User: What surface does this 73-residue minibinder cover on its target, a DUF1254 domain-containing protein from Sphingomonas?

Target: MRRFGMGLWAIGLLMTAASAPPAVAQLQRNAIAAPADQPYRFRHSGLTIPAMLEGMPRGRIEQFGTDELDVFANYERGSDAITLYVYRNVSGAVPVWFDRAGASIETRRDMYGIATAAGPATAFAPPGQSVASGLMGAWSVSKPPYRGTGLALLPMGDWLVKVRYSSATHDGAGIAARLPAILSALTWPTGLAAAAPAQPIADCTTPLDFPKKAKLVRDEKSNMMSGLLGGMLQSMASDKLAEKDTPDADAQKPATWCRDPGPSPVGAVYRRDAALDSYLLAFSDAGRGAWVAPDMSGLLLGKKGGKRWSVALVDMAETSNYPPLTALPRPAEVLALVQQPAISTTRTWGDKTITLNGGAMPGRR

Starting binder: MLLRFSLKNPDNVDEIMVRLEKFMRGEMSPEEFFKALKKLSDPVPDNDESNREKFERILFGDDEYRDDDDRDR

This is the structural model for those sequences.
Amino acid sequence: MRRFGMGLWAIGLLMTAASAPPAVAQLQRNAIAAPADQPYRFRHSGLTIPAMLEGMPRGRIEQFGTDELDVFANYERGSDAITLYVYRNVSGAVPVWFDRAGASIETRRDMYGIATAAGPATAFAPPGQSVASGLMGAWSVSKPPYRGTGLALLPMGDWLVKVRYSSATHDGAGIAARLPAILSALTWPTGLAAAAPAQPIADCTTPLDFPKKAKLVRDEKSNMMSGLLGGMLQSMASDKLAEKDTPDADAQKPATWCRDPGPSPVGAVYRRDAALDSYLLAFSDAGRGAWVAPDMSGLLLGKKGGKRWSVALVDMAETSNYPPLTALPRPAEVLALVQQPAISTTRTWGDKTITLNGGAMPGRR
Amino acid sequence: MLLRFSLKNPDNVDEIMVRLEKFMRGEMSPEEFFKALKKLSDPVPDNDESNREKFERILFGDDEYRDDDDRDR
């Protein structure tokens, strides 16, 4: 039997592609080396977390990737646990991601059984801040070992801090009573920019309408413009140059977010100021999603070309741009589009770059 | 082909914007624009596997793959 020819060895090399479960395990979680008996200071945010929290020793500190842009630390004792998350605030707003995290709790029947809210979510001022820019909530749960679980989400400059607390001894009301003490036990950075007030999210009063199927713009010039201009705008938004010309770069003007009641194949749809021509498709509960908005390159090129829509996939360190569309896309059309190659990718952290992918750009066919 | 542009150097940003403006005015063909951009860039070998893994993490991994072991306990 040949070991390197067309035999089982050649199929063995292809087994990584045939082994769908290993693709699931390809989520890159990396440990951060931190002595568990000492405080840990997050590299970029400056948040410092103690060795003990609520009588629980700290365990592992882990990150997605290696750049410390999406980090979490676990505290455990017995059946009680606190998890602290710090991730870059790259899309949406506190109400959006609080709603996503709350939905995640309410859908985890395998862990919580039936989660019953212990009252409405409440706004609070984060430690050292004067504006009620954070949200917190708590649930009584029906599945042992837990009696209660809680959630706090708050802004910390360019970061979001999420607190999860699950207890075998506290129900929802007990959890709600403890969340402020957990937050106060952390050492918070100073000199943070003012954050916008937060309110629990509500449904949008009118669902989005999708009268036309969104089709790819199959014009190479339009795709080169959209990919490059999209990348330049994303880079400028991360730089101080945009702050000279727009007050919204300072995040001083609060926006209202609502959840679109229409169907979504994954995650949920959120609209800033109930906009009819833009939305965020949130894929998870930690800042990542697809932003859909009018494509500015279409306005510059299309004096007669009509309106175009851009789709951008926003991650912690990069944003990927896709071919523009001829109509406001449905969430299912966005999900399908972002599974295709991006036409450009902008790194928004560290060594900032734009990468154009000419091979991904639709052209004449 | 992938073209990569560093944005830390403001001269690169300015040069890209100049070529983009000419392209928008119709003063360059798509081919001329691509060649001009190529002179401003460092070519990067294709690595579809790395981008695909990040893409799948964002779309399919967060809700189902990350929730059992160490997170949200």
């Amino acid at each position: 039997m040949r070991r390197f020819g067309m035999g089982l060895w050649a199929i063995g090399l292809l087994m990584t592609a045939a082994s769908a479960p290993p693709a699931v395990a390809q989520l890159q979680r990396n440990a951060i080396a931190a002595p568990a008996d000492q405080p840990y200071r997050f590299r970029h945010s400056g948040l410092t977390i103690p060795a003990m929290l609520e009588g629980m020793p700290r365990g592992r500190i882990e990150q997605f990737g290696t750049d410390e842009l999406d980090v979490f630390a676990n505290y455990e004792r017995g059946s009680d646990a606190i998890t602290l998350y710090v991730y870059r605030n790259v899309s949406g707003a506190v109400p959006v991601w609080f709603d996503r995290a709350g939905a995640s709790i309410e859908t985890r029947r395998d862990m919580y059984g039936i989660a019953t809210a212990a009252g409405p979510a409440t706004a609070f001022a984060p430690p050292g801040q004067s504006v009620a820019s954070g949200l917190m909530g708590a649930w009584s749960v029906s599945k042992p070992p837990y009696r209660g679980t809680g959630l706090a989400l708050l802004p910390m400059g360019d970061w979001l801090v999420k607190v999860r607390y699950s207890s075998a001894t506290h129900d929802g009301a007990g959890i709600a009573a403890r969340l402020p003490a957990i937050l106060s036990a952390l050492t918070w950075p100073t000199g943070l920019a003012a954050a916008a007030p937060a309110q629990p999210i509500a449904d949008c009063t009118t669902p989005l309408d999708f009268p036309k199927k969104a089709k790819l713009v199959r014009d190479e010039k339009s795709n080169m413009m959209s990919g490059l201009l999209g990348g330049m705008l994303q880079s400028m938004a991360s730089d101080k140059l945009a702050e000279k010309d727009t007050p919204d770069a300072d995040a001083q003007k609060p926006a209202t977010w609502c959840r679109d009641p229409g169907p979504s194949p994954v995650g949920a749809v959120y609209r800033r100021d109930a906009a009819l021509d833009s939305y965020l498709l949130a894929f998870s509960d930690a800042g990542r999603g697809a932003w859909v908005a009018p494509d500015m390159s279409g306005l510059l090129l299309g004096k007669k070309g009509g309106k175009r829509w851009s789709v951008a996939l926003v991650d912690m360190a990069e944003t990927s741009n896709y071919p523009p569309l001829t109509a406001l896309p449905r969430p299912a059309e966005v999900l399908a589009l972002v599974q295709q190659p991006a036409i450009s990718t902008t790194r928004t952290w560290g060594d900032k770059t734009i990468t154009l992918n000419g091979g991904a750009m639709p052209g004449r066919r | 082909m992938l073209l990569r542009f560093s944005l830390k150097n403001p001269d690169n940003v300015d040069e890209i914007m100049v070529r983009l403006e000419k392209f928008m005015r119709g003063e360059m063909s798509p081919e001329e624009f691509f060649k001009a951009l190529k002179k401003l860039s460092d070519p990067v070998p294709d690595n579809d596997e790395s981008n695909r893994e990040k893409f799948e993490r964002i779309l399919f991994g967060d809700d189902e793959y990350r929730d059992d072991d160490d997170r949200d306990r």

Reply: The binder's opening strand pairs with the target strand around I354 and L356. Its first two helices cover a greasy patch including target M224, M225 and L228, its third helix lies against target F283 and L313, and its charged tail reaches target R29 and F64. All structures and binding effects here are computed estimates, untested by experiment.

User: For the first step, would L7F with F60H likely compromise the binder's hold?

Reply: Unlikely; the predicted hold stays about the same. Binder F7 keeps the loop's backbone hydrogen bond to target K352 but trades target T353 for S235. Binder H60 makes a backbone hydrogen bond to target S284, where F60 had no stable partner. The pose shifts without clear benefit, and the starting sequence remains the working design.

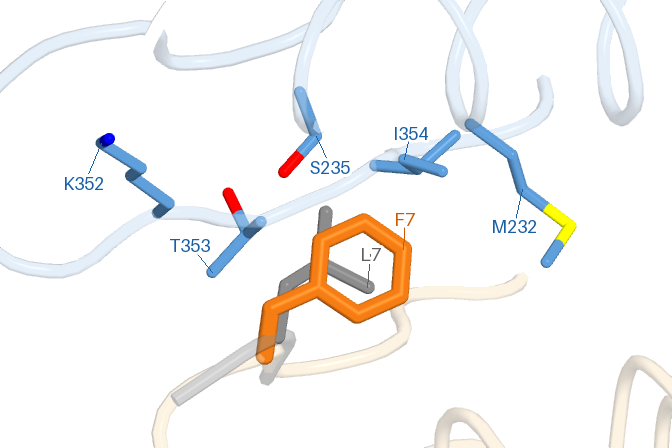
L7F beside target M232, S235 and K352 to I354, with the old side chain gray, the new one orange and the target's residues blue. In every panel, a dashed line is a polar contact in that particular model; the description keeps to bonds found in a majority of the models.

User: Identify the impact of L2M on binding strength.

Reply: Predicted strength is essentially unaffected. Either side chain rests on target T355 and N357 from the binder's strand, so methionine seems to do the same job. L2 stays.

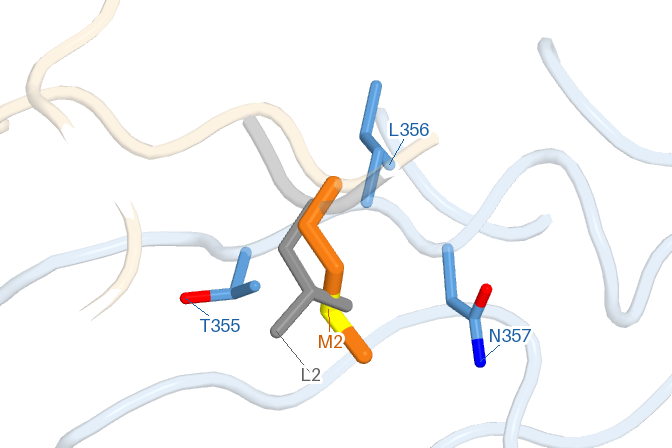
L2M beside target T355, L356 and N357.

User: Is R73Y predicted to improve on the working design?

Reply: No, it is roughly equal. The binder's terminal arginine only grazes target E76, A81 and Y146, and tyrosine finds no lasting contact in the shifted pose. R73 stays.

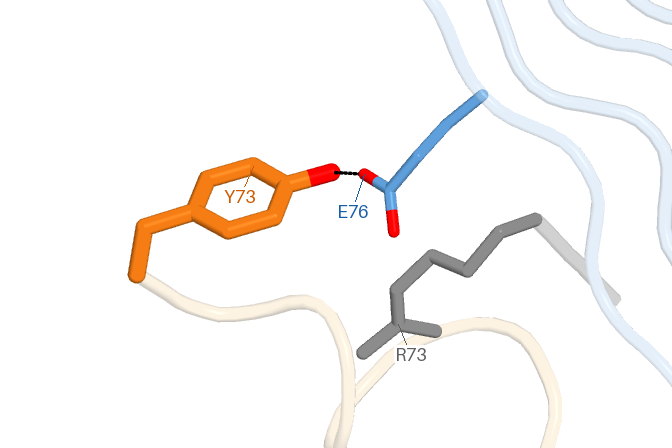
R73Y near target E76, with the old binder overlaid on the new pose.

User: Is L7M with D69K better, worse or the same?

Reply: Better, by prediction, and both enter the working design. Binder M7 keeps leucine's contacts with target K352, T353 and I354 and adds M232 and S235 as the pose shifts. Its flexible chain plausibly bridges the target's strand and helix. Binder position 69 goes from brushing target R29 to brushing M111. The contacts point toward M7, but neither mutation is tested alone.

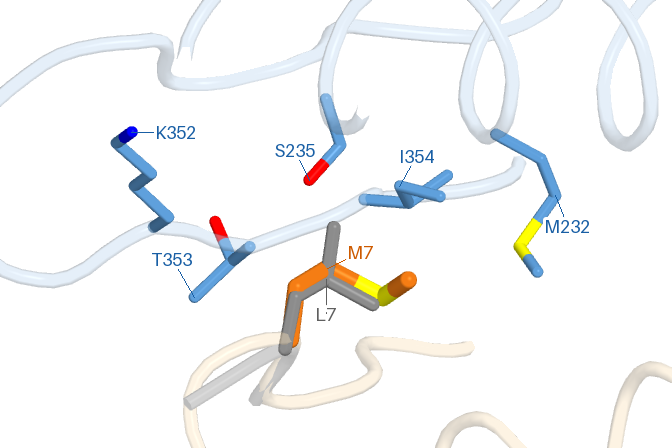
L7M among target M232, S235 and K352 to I354.

User: Would F34Q with E49R likely loosen the hold?

Reply: Yes, the prediction is worse, and the binder cannot be placed reliably. Binder F34, in the second helix, lies against target M224, while loop residue E49 has no steady partner. Losing a hydrophobic ring may be the cost, but there are no trustworthy new contacts to check. Both mutations are dropped.

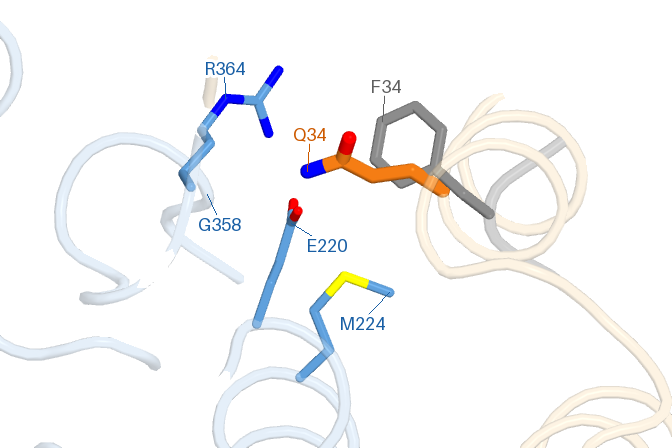
F34Q with target E220, M224, G358 and R364.

User: What does N51A do to binding strength?

Reply: Predicted strength increases, so A51 is kept. In the binder's third helix, asparagine touches target P341, whereas alanine meets both Q340 and P341. A small, helix-favoring residue may let this segment sit closer. The pose shifts too, bringing binder P30 onto target E220 and breaking the salt bridge from binder K8 to target D351.

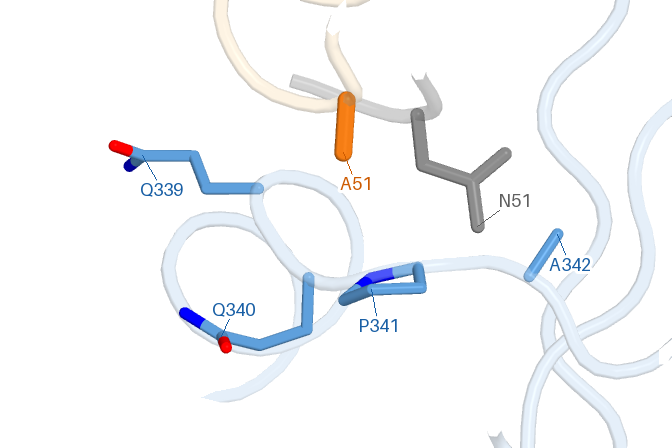
N51A beside target Q339 to A342.

User: Is G61F expected to be an improvement?

Reply: No, it comes out about level and is not kept. The binder's loop glycine skims target L27 and F64. Phenylalanine settles against target F64, D70, A286 and R288, with a backbone hydrogen bond to S284. The contacts do not explain why this brings no gain.

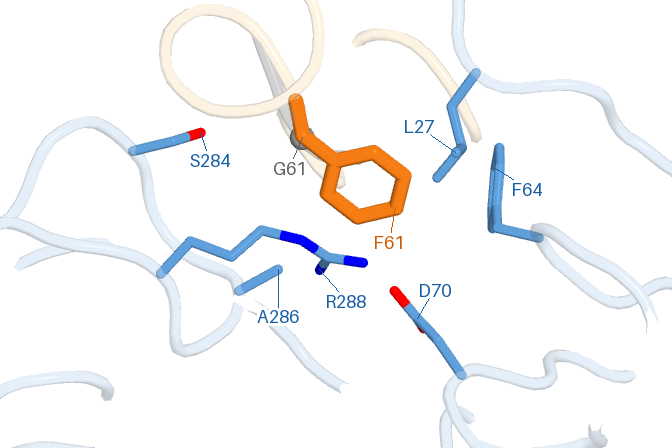
G61F among target F64, D70, S284, A286 and R288.

User: How does G61S compare with the working design?

Reply: It is predicted to bind better and is carried forward. Serine rests against target R288. In the shifted pose, binder D62 hydrogen-bonds to the backbone of target D285, and binder L20 reaches target L229. Since the bulky ring brings no benefit here, serine may help through loop shape more than buried surface.

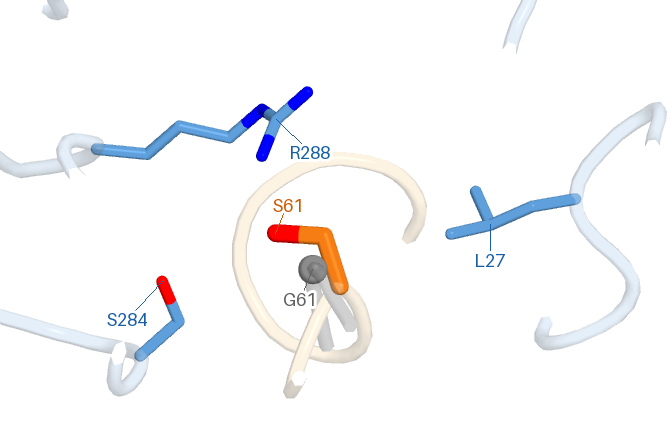
G61S near target L27, S284 and R288.

User: Would F55Y with R57Y likely compromise the hold?

Reply: Yes, the modelled hold weakens, so neither is kept. In the third helix, binder F55 nestles among target F283, L335, V338 and Q339, while Y55 only grazes L313 and V338. Binder Y57 still meets target L27 but loses arginine's salt bridge to target D315. A hydroxyl in a greasy pocket, the lost charge, or both could be responsible.

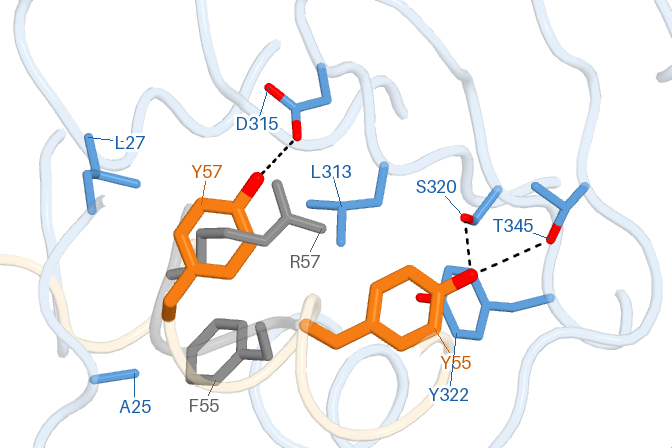
F55Y and R57Y with target residues including L27, L313 and D315.

User: Identify the impact of L3E with R73W.

Reply: Computed binding strength decreases, and both are discarded. Binder E3 retains the backbone bond to target L356, but neighboring binder M1 loses its bond to target G358. Binder W73 removes a positive charge near target R29 yet finds no stable contact. Glutamate may unsettle the strand, especially as tyrosine at 73 was tolerated, though this step does not isolate it.

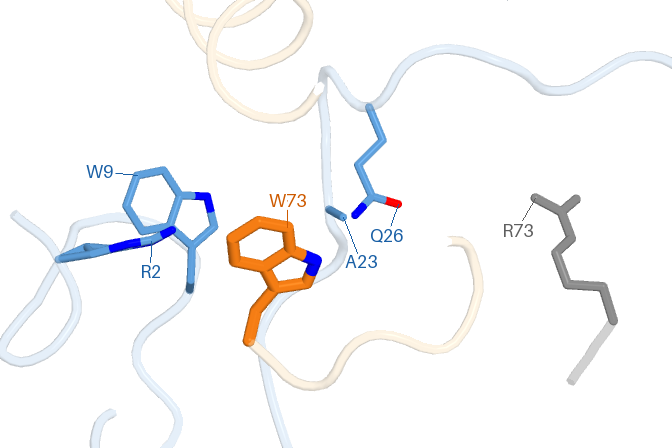
R73W with target R2, W9, A23 and Q26, the old binder overlaid on the new pose.

User: Is Y65F predicted to be an improvement?

Reply: No, roughly equal, so Y65 stays. This binder loop tyrosine lies against target R3, G5 and R108, while phenylalanine just brushes R108. Those contacts seem to contribute little, or a new hydrogen bond from binder S61 to target R288 compensates.

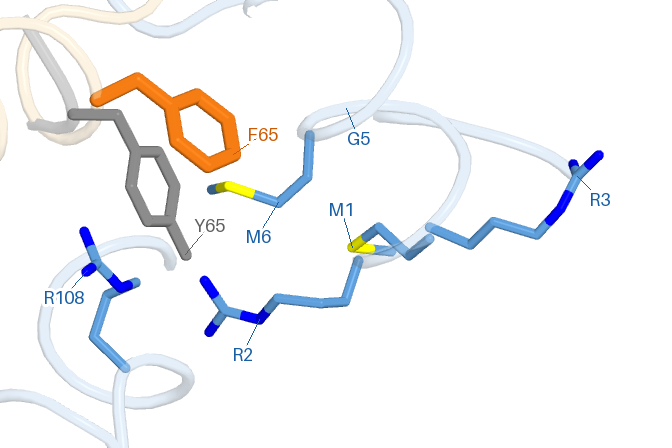
Y65F near target R3, G5 and R108.

User: Is K8D better, worse or the same?

Reply: About the same in the prediction, and K8 stays. The binder loop's hydrogen bond moves from the backbone of target G350 to that of K352. Aspartate also sits near the like-charged target D351, with no evident net cost.

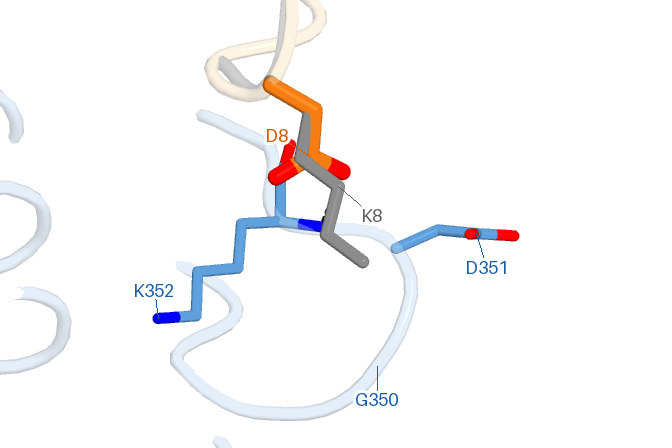
K8D beside target G350, D351 and K352.

User: Would R57Q with R66F likely weaken the hold?

Reply: Yes, a weaker hold is predicted, and both are rejected. Binder Q57 loses the salt bridge to target D315 and the contact with L27. Binder F66 lies on target R29 and F64 but gives up target F72 and the salt bridge to target D70. Either lost charge pair could matter.

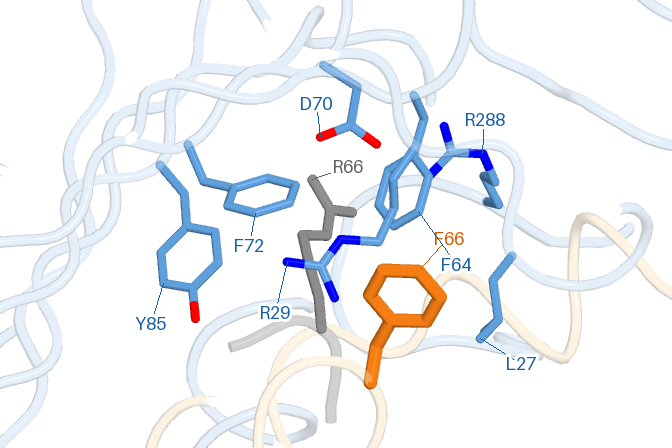
R66F among target R29, F64, D70 and F72.

User: What is the impact of M7Y?

Reply: Predicted binding strength decreases, so M7 stays. Tyrosine keeps target M232, S235 and I354 and adds M236, but loses T353, as phenylalanine did. A rigid ring may fit between the target's strand and helix less well than methionine.

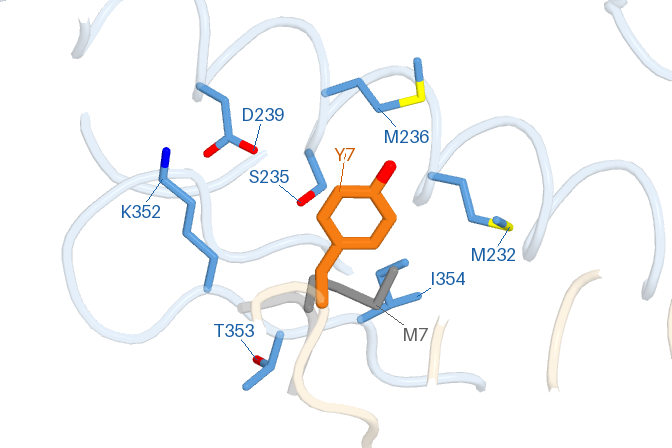
M7Y among target M232, S235, M236, T353 and I354.

User: Does D62G improve on the working design?

Reply: Yes, it is a predicted improvement and is adopted. Binder D62 touches target S284 and bonds to the backbone of D285, but puts its negative charge beside that aspartate. Glycine makes a backbone hydrogen bond to target S284 and plausibly relieves the repulsion. Binder K-free tail contacts also grow: R66 reaches target Y85, and D68 forms a salt bridge with target R29.

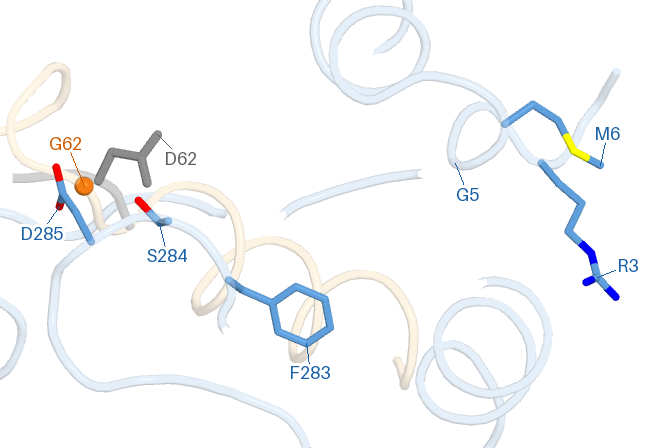
D62G beside target F283, S284 and D285.

User: Is M24D with R66K better, worse or the same?

Reply: Better, as modelled, and both are kept. In the first helix, binder D24 retains target M225, loses L300 and gains a backbone hydrogen bond to K221. Binder K66 preserves the contacts with target F64, F72, Y85 and D70 but loses a backbone bond to R29. Elsewhere, binder P30 gains target M224 and binder R57 gains target Q28. The contacts do not single out either mutation.

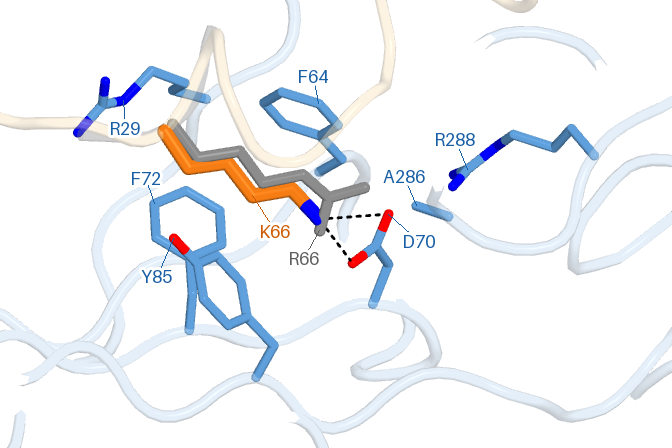
R66K among target F64, D70, F72 and Y85.

User: Would L20I with Y65F likely compromise the hold?

Reply: Unlikely; the expected hold is about unchanged, and neither is adopted. Binder I20 adds target L229 and L301 to leucine's M225 and L228. Binder F65 loses tyrosine's contact with target A25 and its backbone bond to R29, while binder M7 slips off target M232 and T353. Gains and losses may cancel.

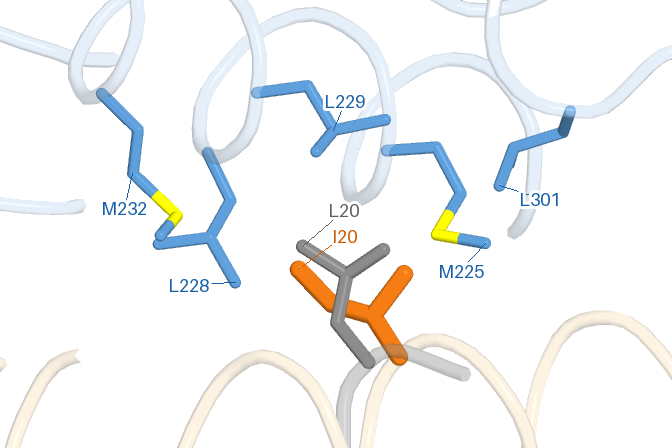
L20I among target M225, L228, L229, M232 and L301.

User: Which design comes out best overall?

Reply: The one carrying L7M, M24D, N51A, G61S, D62G, R66K and D69K. It is predicted to bind far better than the start, with a confidently modelled interface.

Final binder: MLLRFSMKNPDNVDEIMVRLEKFDRGEMSPEEFFKALKKLSDPVPDNDESAREKFERILFSGDEYKDDKDRDR

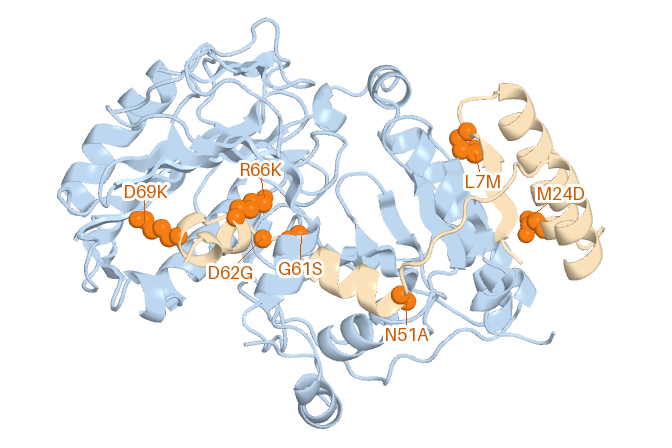
The whole final complex, with the target pale blue, the binder pale orange and side chains that differ from the start as orange spheres.

User: What does this target want from a binder?

Reply: The predictions favor a binder strand whose L3 and F5 pair with the target's backbone, followed by a flexible hydrophobic residue at 7. Binder I16, L20, F23, F33 and F34 supply greasy cover for the target's methionine-rich helix. In the third helix, the favored pattern is a small residue at 51, hydrophobic F55, I58 and L59, and arginine at 57 facing target D315. The following loop does best with serine at 61, glycine at 62 and a long positive side chain at 66 near target D70.

The predictions disfavor tyrosine at binder position 7 and an acid beside target D285. Less certainly, because the mutations come in pairs, they argue against glutamate at binder position 3, added polarity at 34 or 55, and removing the positive charges at 57 and 66.